# Fitting a minibinder to an aromatic patch on a Gordonia flavodoxin domain

The site posed a problem of mixed chemistry: aromatic rings and prolines, which suit nonpolar partners, lay beside positive charges and loop backbone, which need water or polar partners. The target was a flavodoxin domain-containing protein from Gordonia, and the binder was a helical protein of 91 residues. All structures and effects on binding reported here were computed, not measured.

Target sequence: MNKALLICVSVSQGNTRRVAEAMAGALDAKVVEPEEVSADDLTAYDLVGFGSGIFYQRFHSRLRECVTSLPAGGMSGRAFVYGTSGFAPLTTKPLTRGLERAGFTVVGEFCCRGYDTSPPFGWFGGAKRGRPDETDLEAAQSFAQTLVR

Starting binder: DRVVMALAMLINMIDFYFPTMPPEEQRFAREIRRIITDFKDGLKTPSEILDDLERARRKVQRAEQKYEFTEDLIEITMRVARVRKRELAAQ

In silico complex, binder last:
Amino acid sequence: MNKALLICVSVSQGNTRRVAEAMAGALDAKVVEPEEVSADDLTAYDLVGFGSGIFYQRFHSRLRECVTSLPAGGMSGRAFVYGTSGFAPLTTKPLTRGLERAGFTVVGEFCCRGYDTSPPFGWFGGAKRGRPDETDLEAAQSFAQTLVR
Amino acid sequence: DRVVMALAMLINMIDFYFPTMPPEEQRFAREIRRIITDFKDGLKTPSEILDDLERARRKVQRAEQKYEFTEDLIEITMRVARVRKRELAAQ
Repeated sequence: MNKALLICVSVSQGNTRRVAEAMAGALDAKVVEPEEVSADDLTAYDLVGFGSGIFYQRFHSRLRECVTSLPAGGMSGRAFVYGTSGFAPLTTKPLTRGLERAGFTVVGEFCCRGYDTSPPFGWFGGAKRGRPDETDLEAAQSFAQTLVR
Repeated sequence: DRVVMALAMLINMIDFYFPTMPPEEQRFAREIRRIITDFKDGLKTPSEILDDLERARRKVQRAEQKYEFTEDLIEITMRVARVRKRELAAQ
């Protein structure tokens, strides 16, 4: 039995929501904001995805706070991390360490490019206009399919 | 001055990601950082900066591996240089 949930914080251009919705089909998962679920709710899921846009080298604070609020050792399922960035994402380690502290087995990560208008990029026409594109969304679906058993 | 501020932010991004780059990408990033620094310090005209960036882009494109972060740095810096060039032409 593979019950999956996608937690998504998507601001500005909706980039990460589009990625989450592409994966949701492959995982038969619903997409929720972190405030819609409790730590106890997460224990009902075999797989939980944690995703946001990446700005100034960090996942969104709402996602980071969701993970840090999980009780140590309270989880036993699988987790993965996903995100979108105007520049190449560098590090998921603080987020994945938090998920491991909570008891999740972290089974993967997926990042792709997304239209970014945060400074300085917004001052000069934005970065990666048109991203995520269809190829990016197909890659997200393929990644999600590797997680289904 | 948004141009100067943007260039400072791009230098900071290069420095933040630099330790994680493969050695070939570090070599490209070092050259791009120097171009951005010369631009920020007013040592070259926007046209000279665009020429330097085009030469750097050709080197990066000849590499067998694709360095998307480095290509993005070049592209955004070219946009910044074009904005400055238009500003100076309007004076």

The binder met the site with helices 1 and 4. Its mostly nonpolar face covered target F87, P120, F121, W123 and F124, while binder E68 and D72 formed salt bridges with basic target residues, including R113 and K128. A script chose the replacements and applied them to the parent, meaning the best design at that point.

## 1. M5E

The M5E variant was predicted to bind the target better. In helix 1, glutamate lay against target W123, as methionine had. Binder M9 gained contact with target P119, and binder M13 and F16 with target Y56. Glutamate may have suited this position because its methylene groups could touch the ring while its charge stayed hydrated. This variant became the parent.

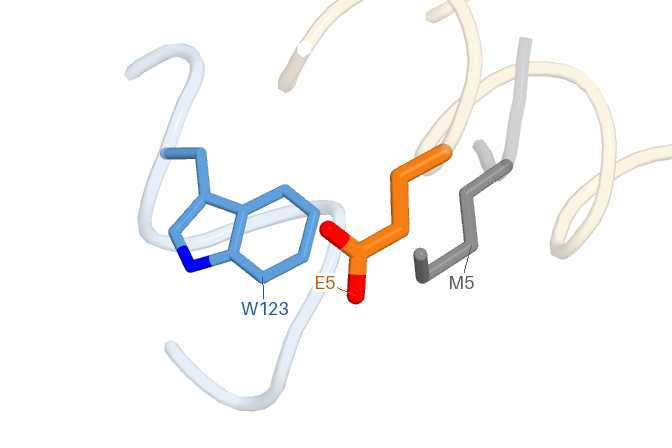
M5E beside target W123, with the old side chain gray, the new one orange and the target residue blue. These views use one predicted model apiece and draw its polar contacts as dashes; the text goes by what most predictions agree on, which may be fewer bonds.

## 2. R2F and F69E

Predicted binding by the R2F/F69E variant trailed that of the parent. Binder position 2, in helix 1, switched from target W123 to F124. In helix 4, F69 had rested on target F87 and A88; glutamate kept the former contact and formed a salt bridge with target R113. Binder Y17 also lost its hydrogen bond to the backbone of target Y56. Placing a charge against a nonpolar ring may have cost more than the salt bridge returned, but neither replacement was tested alone. Both were dropped.

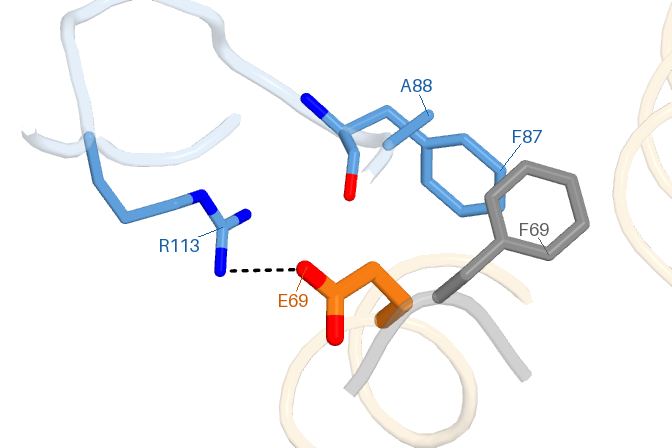
F69E with target F87, A88 and R113.

## 3. Y17V and E68M

Modelled in complex with the target, the Y17V/E68M variant seemed no different as a binder. Valine in helix 1 lacked tyrosine's hydrogen bond to target Y56, but touched target Q57 and L90. Methionine in helix 4 gave up salt bridges to target R113 and K128 and only grazed the surface. Those polar contacts were perhaps dispensable, or offset by new packing such as binder V3 against target F124. The parent was retained.

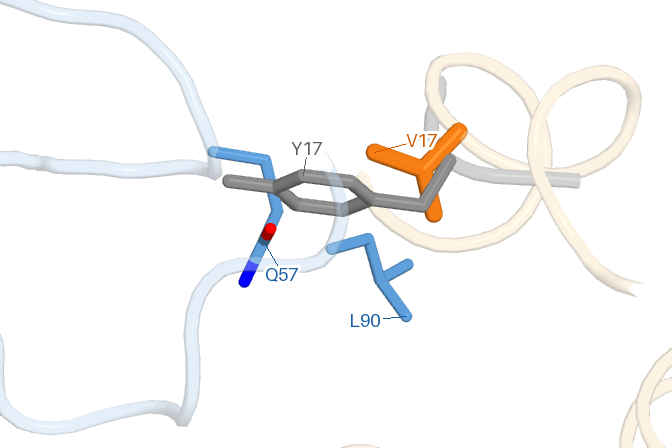
Y17V with target Q57 and L90, the old binder superimposed on the new pose.

## 4. M13V and V83F

M13V with V83F was expected to weaken the complex greatly. In the parent, M13 of helix 1 reached target Y56, F87 and F121, and V83 of helix 4 touched target F124. The variant could not be placed reliably, so lost reach at position 13 and crowding at position 83 remained conjectures. It was discarded.

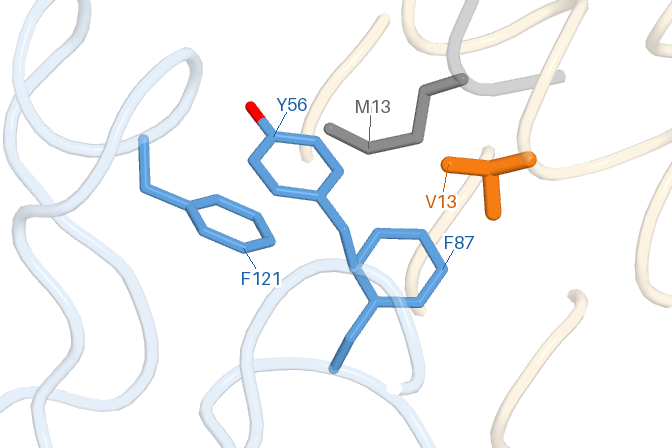
M13V with target Y56, F87 and F121.

## 5. R2Y and V80I

Following R2Y and V80I, the modelled complex was about equally stable. Binder position 2 again moved from target W123 to F124, and binder Y17 lost its hydrogen bond to the target backbone. In helix 4, isoleucine preserved valine's contact with target F124, suggesting room for a slightly larger nonpolar group. Neither replacement was kept.

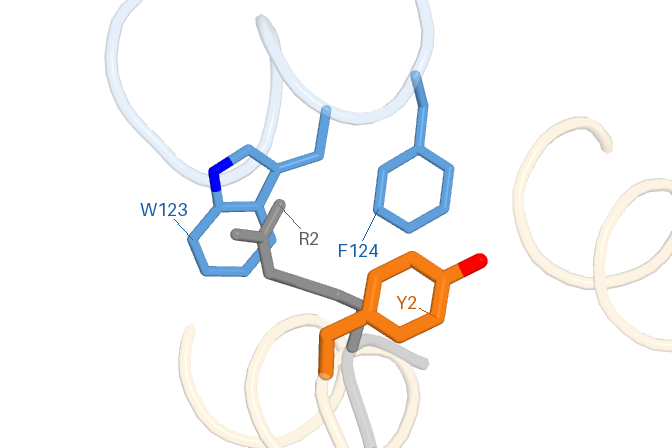
R2Y with target W123 and F124.

## 6. D38L and I76F

The D38L/I76F variant bound better in the prediction. In helix 4, isoleucine had touched only target F121, whereas phenylalanine reached target F87, P120, F121 and F124. Binder position 38, in helix 2, made no lasting target contact before or after. The larger ring plausibly filled space within the aromatic cluster, though an indirect contribution from D38L could not be excluded. Both were carried forward.

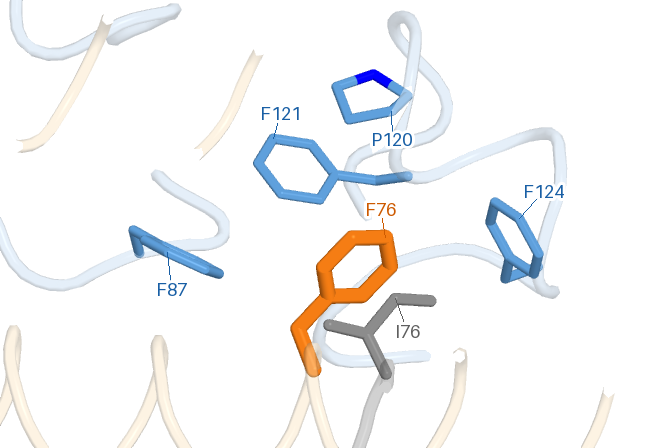
I76F with target F87, P120, F121 and F124.

## 7. E5G and F69V

Computed binding by the E5G/F69V variant fell below that of the parent. Glycine scarcely reached target W123, against which glutamate had rested. Binder F69 had spanned target Q57, F87 and L90, while valine met target F87 and P89. Both smaller residues probably covered less surface, and glycine may also have loosened helix 1. The parent stood.

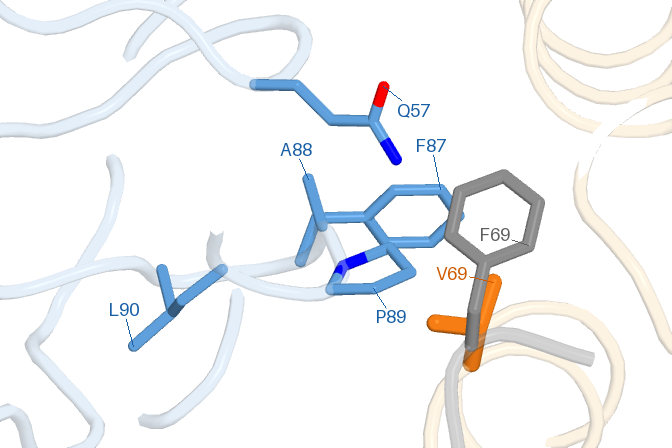
F69V with target Q57, F87, A88, P89 and L90.

## 8. P22S

The P22S variant, modelled with the target, appeared to bind about as well as the parent. Neither proline nor serine at this binder loop position engaged the target consistently, which likely explained the indifference. Proline stayed.

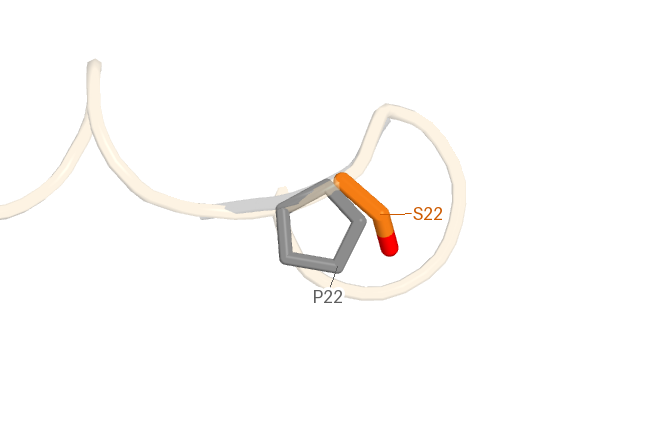
P22S, with no target residue near enough to draw.

## 9. D72N

D72N was expected to leave the strength of the complex about unchanged. In helix 4, aspartate had formed salt bridges with target R113 and K128 and a hydrogen bond to the backbone of target A88. Asparagine still lay against target F87, and hydrogen-bonded to that residue's backbone and to target K128. Neutral hydrogen bonds apparently compensated for the charge here. The replacement was not adopted.

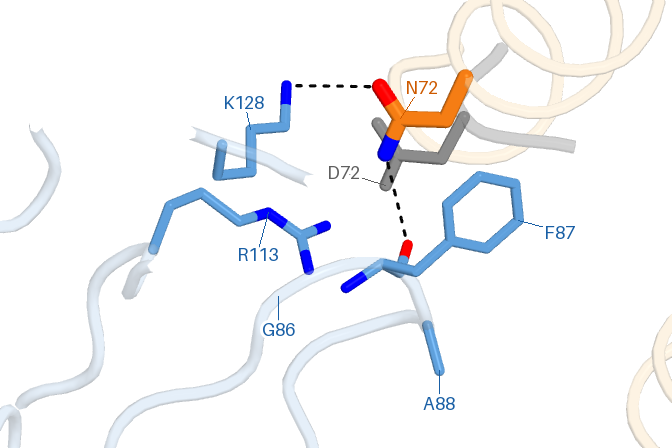
D72N with target G86, F87, A88, R113 and K128.

## 10. T20V and L73F

After T20V and L73F, the complex had similar predicted stability. Valine in helix 1 settled against target L90, which threonine had only brushed. Phenylalanine in helix 4 touched target F87, as leucine had, while binder M13 lost contact with that ring. Gains and losses may have cancelled, and the parent was kept.

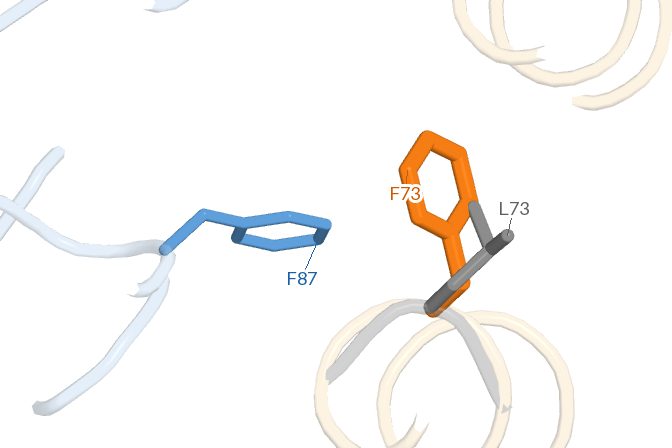
L73F with target F87.

## 11. D72M and F76A

The D72M/F76A variant was predicted to bind far worse, and yielded no trustworthy bound arrangement. Methionine could not reproduce aspartate's salt bridges to target R113 and K128, and alanine lacked the ring that had spanned the target's aromatic cluster. Either loss, or both, could have been responsible. The variant was set aside.

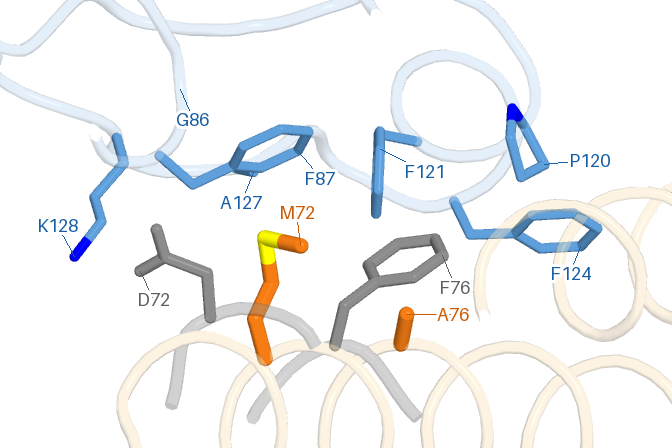
D72M and F76A with target G86, F87, P120, F121, F124, A127 and K128.

## 12. V80D

Predicted binding by the V80D variant lagged far behind that of the parent, and its position on the target was uncertain. Valine had rested against target F124, and isoleucine had been tolerated there in variant 5. The likely penalty was stripping water from a short, charged side chain beside a nonpolar ring. Valine was retained.

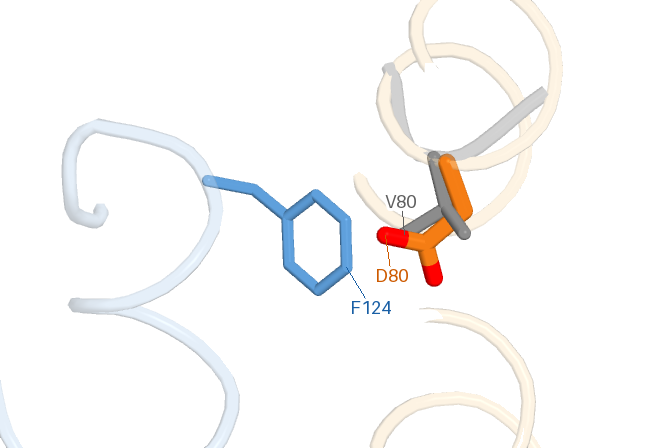
V80D with target F124, the variant superimposed on the parent's pose.

## 13. F16P and E64P

In its modelled complex, the F16P/E64P variant seemed a stronger binder. Neither position 16, in helix 1, nor position 64, in a binder loop, held a steady target contact in parent or variant. Binder M13 regained contact with target Y56, but contacts otherwise left the gain unexplained. Proline restricts the backbone and might have adjusted how the helices sat. This variant became the parent.

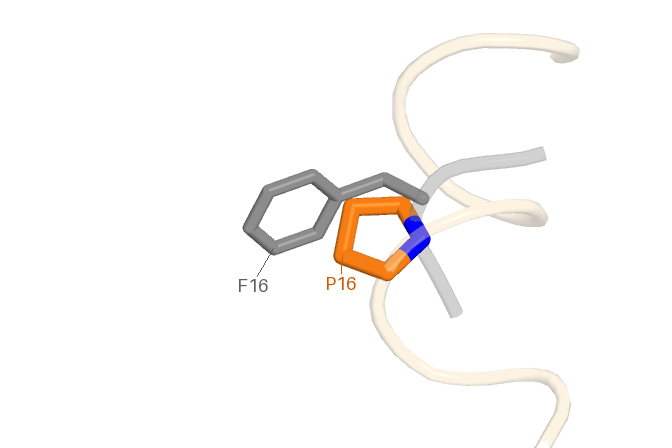
F16P, with no target residue close enough to show.

## 14. F69W and F76L

Together, F69W and F76L were expected to weaken the complex severely. Tryptophan stayed on target F87 but exchanged target Q57 and L90 for A88 and P89. Leucine touched only target F121, as isoleucine had before variant 6. This fitted a preference for a ring at binder position 76, although tryptophan's bulk may also have hurt. Both were rejected.

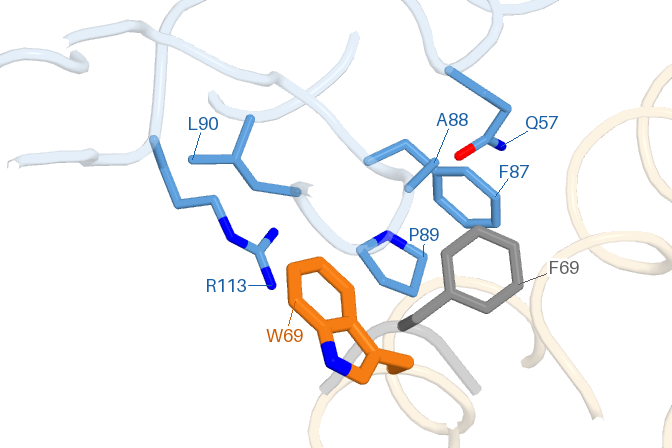
F69W with target Q57, F87, A88, P89, L90 and R113.

## 15. R2K and D72N

Following R2K and D72N, the computed complex was far less stable. Lysine kept arginine's contact with target W123. Asparagine still touched target F87 but lost aspartate's polar contacts, this time without substitute hydrogen bonds. Since D72N alone had been neutral in an earlier parent, the decline could have reflected R2K, the newly added prolines, or their interplay with asparagine. The parent remained.

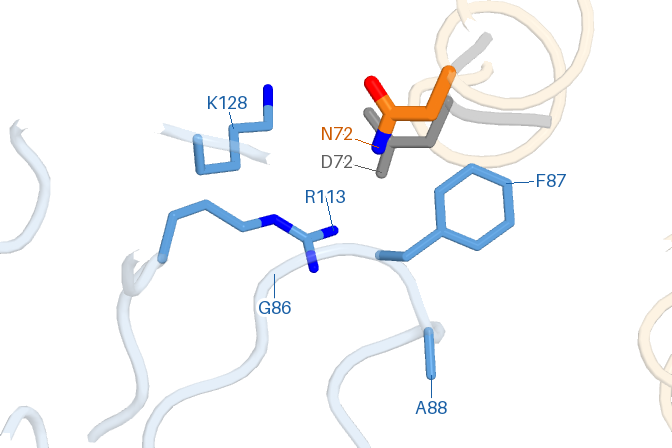
D72N with target G86, F87, A88, R113 and K128.

## 16. R79F

The R79F variant was predicted to bind worse. In helix 4, arginine had lain against target F124 and hydrogen-bonded to the backbone of target F124 and G126. Phenylalanine preserved the packing but could not donate those bonds, which probably accounted for the decline. Arginine was kept.

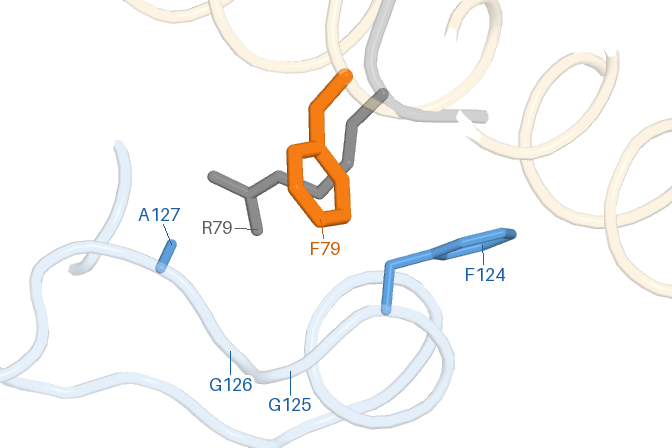
R79F with target F124, G125, G126 and A127.

## The resulting design and what the target favored

The best design was variant 13, carrying M5E, F16P, D38L, E64P and I76F. Its interface was modelled with confidence, and it was predicted to bind far better than the starting binder.

Final binder: DRVVEALAMLINMIDPYFPTMPPEEQRFAREIRRIITLFKDGLKTPSEILDDLERARRKVQRAPQKYEFTEDLIEFTMRVARVRKRELAAQ

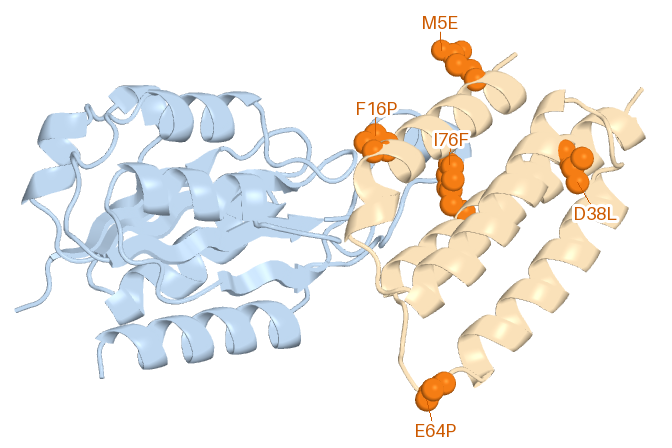
The whole final complex, with the target pale blue, the binder pale orange and side chains that differ from the start as orange spheres.

The predictions favored a nonpolar binder face over the target's rings: phenylalanine at 76 amid target F87, P120, F121 and F124, phenylalanine at 69 on target F87, long methionines at 9 and 13, and valine or isoleucine at 80 against target F124. Support for positions 13, 69 and 76 came from paired replacements, and for position 9 from contacts alone.

Around that face, they favored glutamate at binder position 5 beside target W123, arginine at 79 to bond with the target backbone, and aspartate at 72 facing target R113 and K128, where asparagine was tolerated in only one setting. Prolines at binder positions 16 and 64 helped as a pair, for unclear reasons. The predictions argued against shrinking the central nonpolar side chains, putting an acid at 80 or possibly 69, and trading the hydrogen bonds at 79 for packing alone.